The target was a DUF6527 family protein from Microbacteriaceae, possibly a single domain of it, and the binder was a 69-residue miniprotein.

Target sequence: MTASHLRPQFVELIPAQLAEGVLYISTQYKTAVHLCPCGCGNRSVTPISPAQWALKWDGAEVSLWPSVGNWGFPCKSHYVIRDGRVHWASRWTEAQIERGAQRDRADRQSYYRAVRRPAEPDASGWRRHLPGFLRTAARAIRSHPDDS

Starting design: MKNYFEVMLKFPDGDELKIYITKDKTDALKVLIAIVKANPNADIYVRDSNGKGKVIEAYHKGKKTTYKL

Here is the predicted structure of the unmutated complex.
């Protein structure tokens, strides 16, 4: 019912019907999608980029940074995907969640400096200023994980 | 530790992600091959040091190539 592990499956196009316990990853369309591991059946979309969700993969298991927060789902699920495992934030206080989010933002900014020139803007209106990225994610997914 | 190896995933739009880092060159190459097997259409490479380092090995559409920035 609830999933504790997400198996990575690389695909060109995200399939219309998703299996529980699978993290579908399209490098072509820069997105990953999975069914909420709480078992609610909602689709969680994590756009992959230096500014959004960073992907790590050791050849077997995938990690995503930062945490996944499905605030628009009735379940309000919040978790970290690390080494293929789901680590539920429901056991974390609000302060712990906020510190984790701040750390993830700092990690992304450090990544930008290590990959891009120092003059490159780090503070992006990332979601609103990357419409092609959003269109790519929408095209890779047949439905939104949340309508709110 | 000054020398390390990064496995870099390059997207069609030119963005890149550092998806793995290790001090062991053989480890980096094993991860590279695993990624190529799982995702043959990916542009993936291993580079030496700090992100401006020399490309050690690269794959484009499942074929080994001389990859560079």
């Amino acid at each position: 019912m609830t999933a504790s592990h997400l198996r990575p499956q690389f695909v060109e196009l995200i399939p219309a019907q998703l299996a529980e316990g699978v993290l579908y990853i399209s490098t072509q369309y820069k997105t990953a999608v999975h069914l909420c591991p709480c078992g609610c059946g909602n689709r969680s979309v994590t756009p992959i980029s230096p500014a959004q969700w960073a992907l790590k993969w050791d050849g077997a298991e995938v990690s995503l940074w930062p945490s996944v927060g499905n605030w628009g789902f009735p379940c309000k699920s919040h978790y970290v995907i690390r080494d293929g495992r789901v680590h539920w934030a429901s056991r974390w206080t609000e302060a712990q969640i906020e510190r984790g989010a701040q750390r993830d933002r700092a990690d992304r900014q450090s990544y930008y400096r290590a990959v891009r020139r120092p003059a490159e803007p780090d503070a992006s209106g990332w979601r609103r200023h990357l419409p092609g990225f959003l269109r790519t994610a929408a095209r890779a997914i047949r439905s939104h994980p949340d309508d709110s | 530790m000054k020398n390390y190896f990064e496995v870099m995933l390059k997207f069609p739009d030119g963005d890149e992600l550092k998806i793995y880092i290790t001090k062991d060159k053989t480890d980096a190459l094993k991860v590279l091959i695993a990624i190529v097997k799982a995702n043959p259409n990916a542009d993936i490479y291993v580079r030496d040091s700090n992100g401006k380092g020399k490309v050690i090995e690269a794959y484009h559409k499942g074929k080994k190539t001389t990859y560079k920035l």

The starting design lay against the target with two strands and a helix. On the binder's first strand, L9 and F11 rested on target T27, and in the following turn binder P12 touched target Q28. Binder D13 and D15 formed salt bridges with target K30. The second strand ran past target P50, A54 and L55 and made a backbone hydrogen bond with target W57, while the helix approached target F10 and W57. All structures and binding changes described here were computed, and none was measured.

Round 1 changed N to Q at position 39, in the loop after the binder's helix, and the binder showed a predicted loss in affinity relative to the starting design. N39 had touched target F10 and hydrogen-bonded to target T27. Glutamine kept the F10 contact but lost the hydrogen bond, and the pose shifted. Its extra methylene probably put the amide out of register with T27.

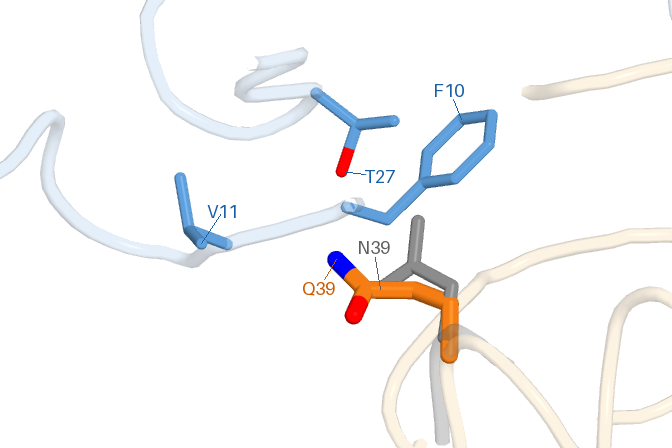
N to Q at position 39 near target F10, V11 and T27, with the old side chain in gray, the new one in orange and target residues in blue. The close-ups each come from a single predicted structure, whose polar contacts are dashed; the discussion ignores those that don't recur across predictions.

Round 2 tried I to L at position 19, on the second strand, and modelled binding went down. Leucine still touched target L55 and kept the backbone bond to target W57. However, the binder moved, taking its F11 off target I48 and its D15 and L17 off target P50. Isoleucine branches close to the backbone and favors strands, which may have helped hold this stretch in place.

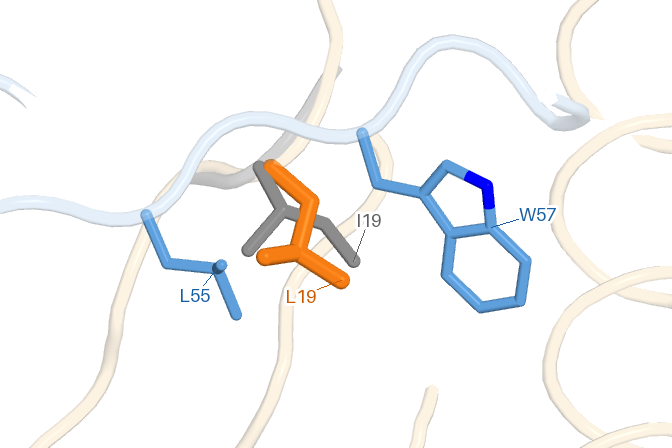
I to L at position 19, beside target L55 and W57.

In round 3, introducing F to Y at position 11 sharply lowered predicted binding. On the first strand, F11 had nestled against target T27, K30 and I48, whereas the variant could not be placed reliably. Tyrosine adds only a hydroxyl, so the site may have lacked room or a hydrogen-bond partner for it.

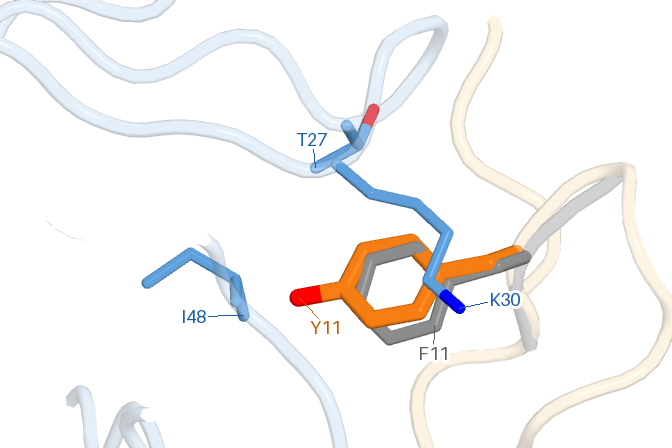
F to Y at position 11, overlaid on the earlier pose with target T27, K30 and I48.

After L to V at position 9 in round 4, the binder showed a large loss in computed affinity. L9, also on the first strand, had leaned on target T27, and with valine no dependable binding mode emerged. The shorter side chain may have failed to reach the threonine or to support the binder's own packing.

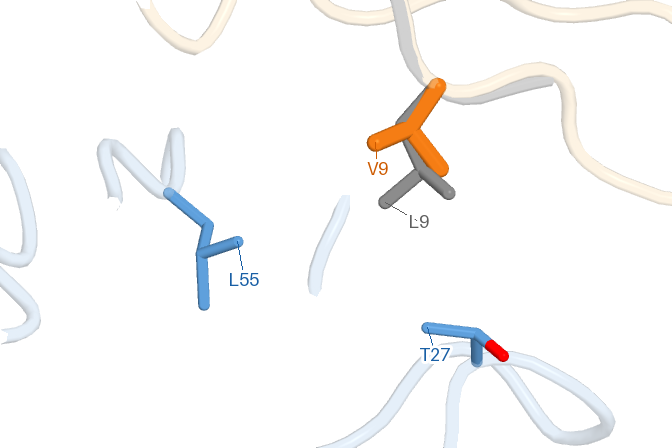
L to V at position 9, overlaid on the earlier pose with target T27 and L55.

Round 5 changed L to F at position 17, and predicted binding fell steeply. From the second strand, L17 had fitted against target S49, P50 and A54, with a backbone hydrogen bond to target Y111. The variant's placement was uncertain. Phenylalanine is also hydrophobic, but its broad, rigid ring plausibly fitted poorly among these small residues.

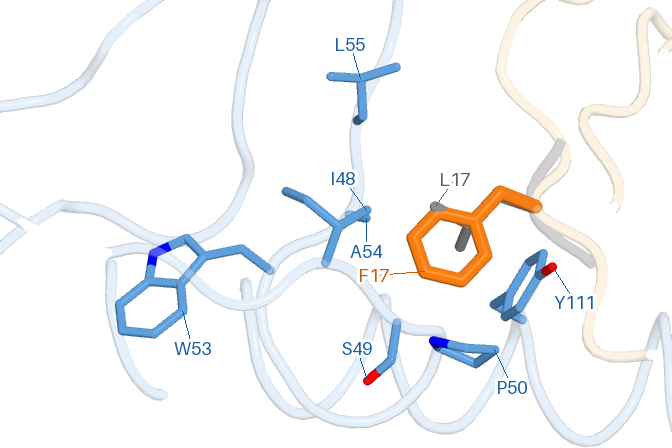
L to F at position 17, overlaid on the earlier pose near target S49, P50, A54 and Y111.

In round 6, introducing N to W at position 39 lowered modelled binding. Tryptophan touched target F10, T27 and W57, but it gave up asparagine's hydrogen bond to T27. As the pose shifted, binder I19 and Y20 gained contact with target W57 and K56, respectively, while binder D13, D15 and A38 lost their packing against target K30, P50 and F10. Both replacements at position 39 had now lost the same hydrogen bond, suggesting that it mattered more than added surface.

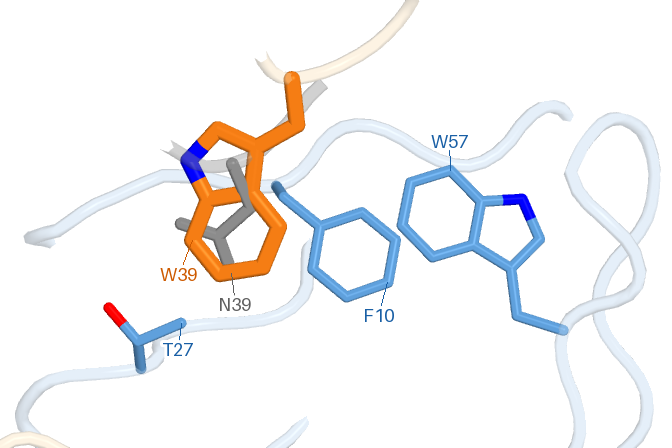
N to W at position 39, with target F10, T27 and W57.

After F to L at position 11 in round 7, predicted affinity was far below that of the working design, still the starting sequence. No trustworthy pose replaced the one in which F11 met target T27, K30 and I48. Leucine kept the nonpolar character but probably could not fill the space as a flat ring did.

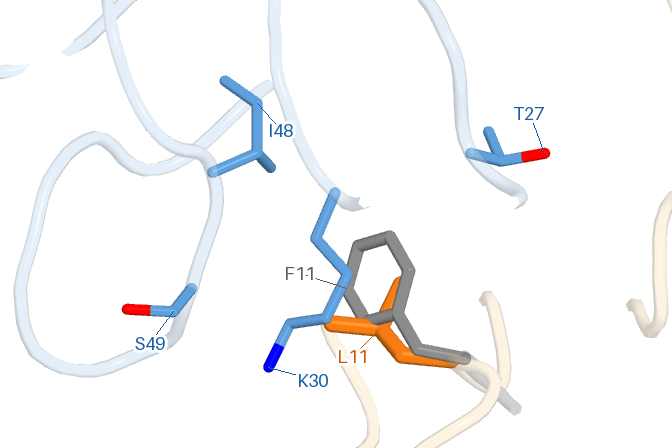
F to L at position 11, overlaid on the earlier pose with target T27, K30, I48 and S49.

Round 8 tried L to E at position 17, and computed binding dropped a long way. The variant did not settle convincingly on the target. Where leucine had covered target P50 and A54, a carboxylate would presumably have had to shed water with little compensation.

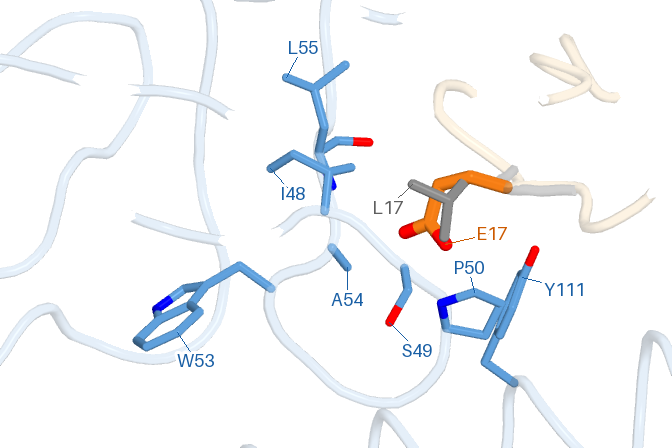
L to E at position 17, overlaid on the earlier pose near target S49, P50, A54 and Y111.

In round 9, introducing D to P at position 13 greatly weakened predicted binding. D13 sat in the turn between the strands, touching target K30 and pairing with its charge, and the variant had no reliable pose. Proline both removes that charge and restricts the backbone, here directly after another proline, so either effect could have been responsible.

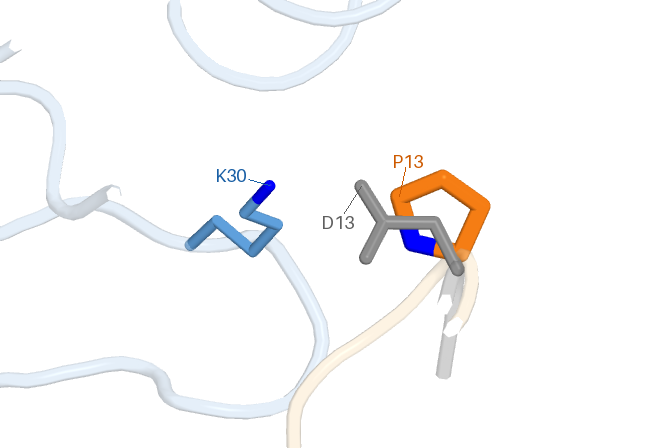
D to P at position 13, overlaid on the earlier pose with target K30.

After L to R at position 17 in round 10, the binder showed a large predicted loss in affinity, and its placement was again unresolved. With both charges faring badly, the patch around target P50 and A54 appeared to prefer a nonpolar partner. Arginine might also have been repelled by target K30 nearby.

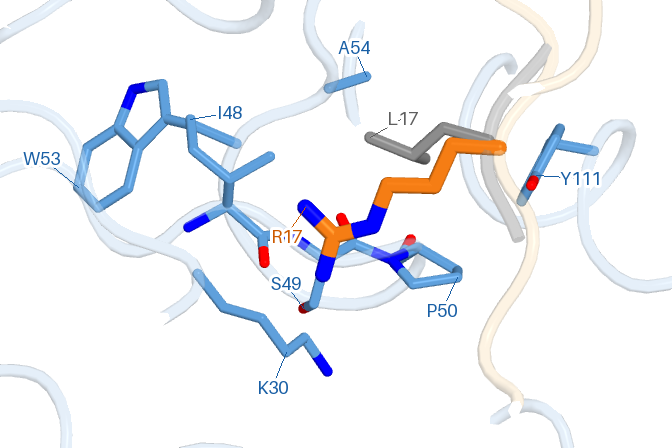
L to R at position 17, overlaid on the earlier pose near target K30, S49, P50 and A54.

Round 11 changed L to A at position 9, and modelled binding went far down. Like valine, alanine gave no credible pose in place of the one where leucine touched target T27. Together, the two substitutions suggested that this position needed leucine's length.

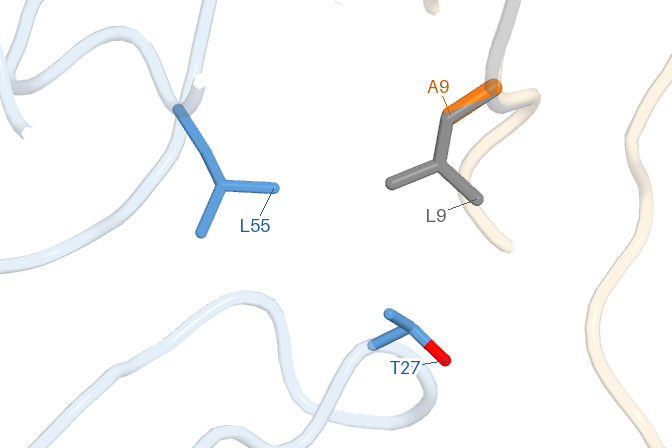
L to A at position 9, overlaid on the earlier pose with target T27 and L55.

In round 12, introducing F to W at position 11 cut predicted binding severely. The variant could not be positioned with confidence, and its larger ring may have crowded target T27, K30 and I48. Since smaller, larger and more polar replacements had all done badly, the site seemed closely matched to phenylalanine.

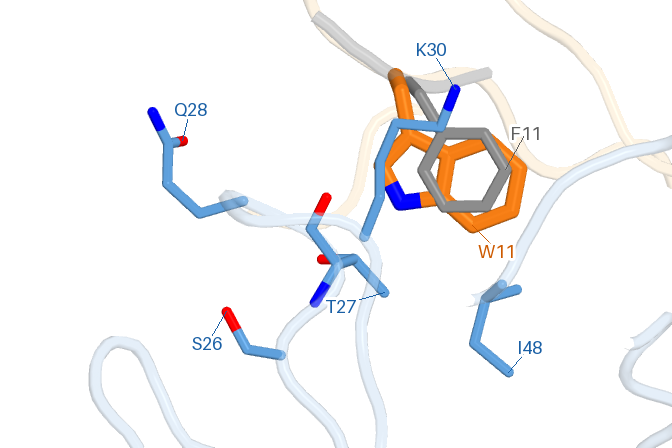
F to W at position 11, overlaid on the earlier pose with target S26, T27, Q28, K30 and I48.

After N to L at position 41 in round 13, the binder showed a predicted gain in affinity, and this variant became the working design. Position 41 lay in the loop beyond the helix, where neither asparagine nor leucine touched the target consistently. The contacts therefore did not explain the gain, although a change in the loop's preferred shape was one possibility.

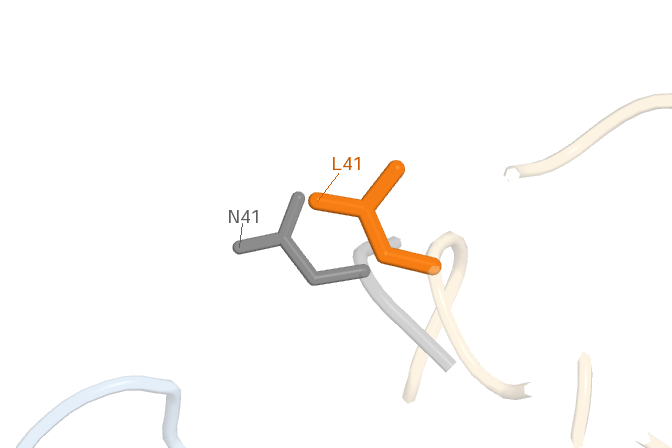
N to L at position 41, with no target residue close enough to be drawn.

Round 14 tried K to D at position 18, and predicted binding stayed about level with the working design. On the second strand, K18 had only grazed target L55, R108 and S110. Aspartate formed a salt bridge and a backbone hydrogen bond with target K56, but the pose shifted and binder L17 lost contact with target A54. The gains and the loss may have cancelled, and the substitution was not kept.

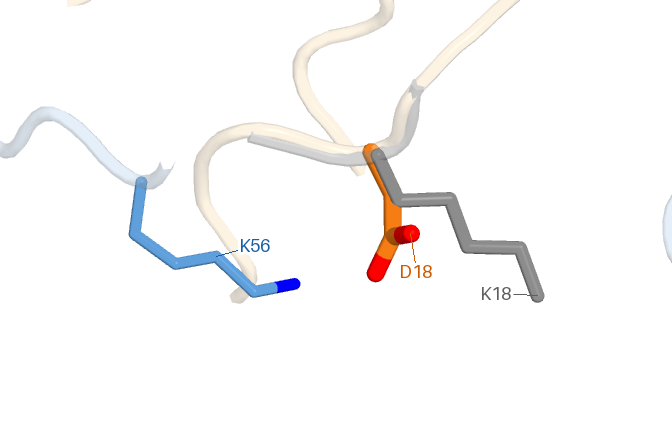
K to D at position 18, beside target K56.

In round 15, introducing L to I at position 17 lowered computed binding by a wide margin. Leucine had reached target S49, P50 and A54, whereas isoleucine held on to P50 alone. The binder moved, and a new contact between its Y20 and target K56 did not make up the difference. Because these side chains are isomers, the result implied that shape mattered here as well as hydrophobicity.

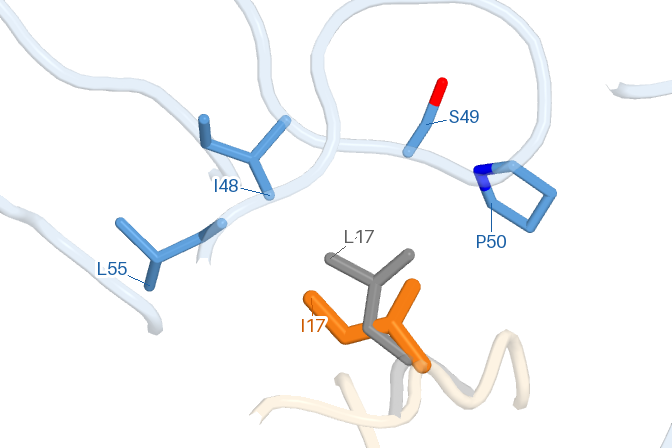
L to I at position 17, with target I48, S49, P50 and L55.

After A to S at position 34 in round 16, the binder showed a gain in modelled affinity, and the substitution joined L41 in the working design. From the helix, alanine had touched target G59. Serine kept that contact and added a hydrogen bond to target W57, while the pose adjusted and binder V31 left target D58. The likely advantage was a polar group small enough to fit against the glycine-containing loop.

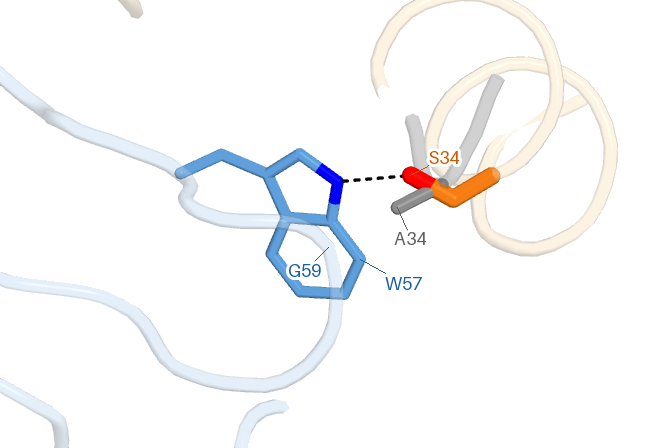
A to S at position 34, with target W57 and G59.

Round 17 changed A to R at position 38, and predicted binding went down against the working design. Like alanine, arginine reached from the helix to target F10 and W57. Binder V31 gained contacts with target W57 and D58, but the backbone hydrogen bond that binder K18 had by then formed with target K56 disappeared. A long, charged side chain against these aromatic rings may have disturbed the neighboring strand pairing.

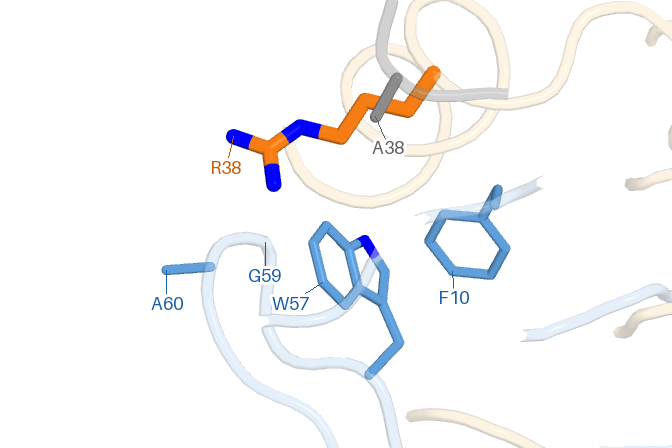
A to R at position 38, with target F10, W57, G59 and A60.

The best design overall carried two substitutions, N to L at position 41 and A to S at position 34. It was predicted to bind far better than the start, with a confidently modelled interface. In this complex, binder L41 did touch target E12 and Q28 and made a backbone hydrogen bond to Q28, although these contacts had not been steady when leucine was introduced.

Final design: MKNYFEVMLKFPDGDELKIYITKDKTDALKVLISIVKANPLADIYVRDSNGKGKVIEAYHKGKKTTYKL

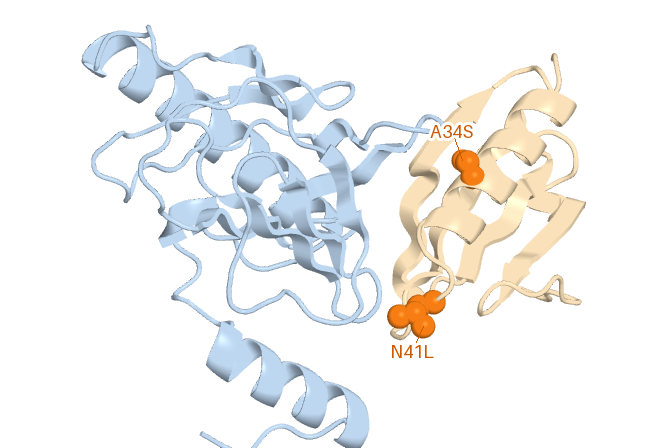
The whole final complex, with the target in pale blue, the binder in pale orange and the changed side chains as orange spheres.

Taken together, the predictions favored a binder with closely fitted nonpolar side chains on its strands: L9 against target T27, F11 against T27, K30 and I48, L17 against S49, P50 and A54, and I19 against L55 and W57. The favored design also paired binder D13 and D15 with target K30 and made backbone hydrogen bonds to target K56 and W57. Around the helix, the predictions preferred small residues, with S34 hydrogen-bonding to target W57, A38 lying against F10 and W57, and N39 hydrogen-bonding to T27. Leucine was preferred at position 41, while position 18 accepted either lysine or aspartate. The changes to avoid, by these predictions, were shortening position 9, altering the size or shape of 11, 17 or 19, placing charge at 17 or proline at 13, and adding bulk at 38 or 39.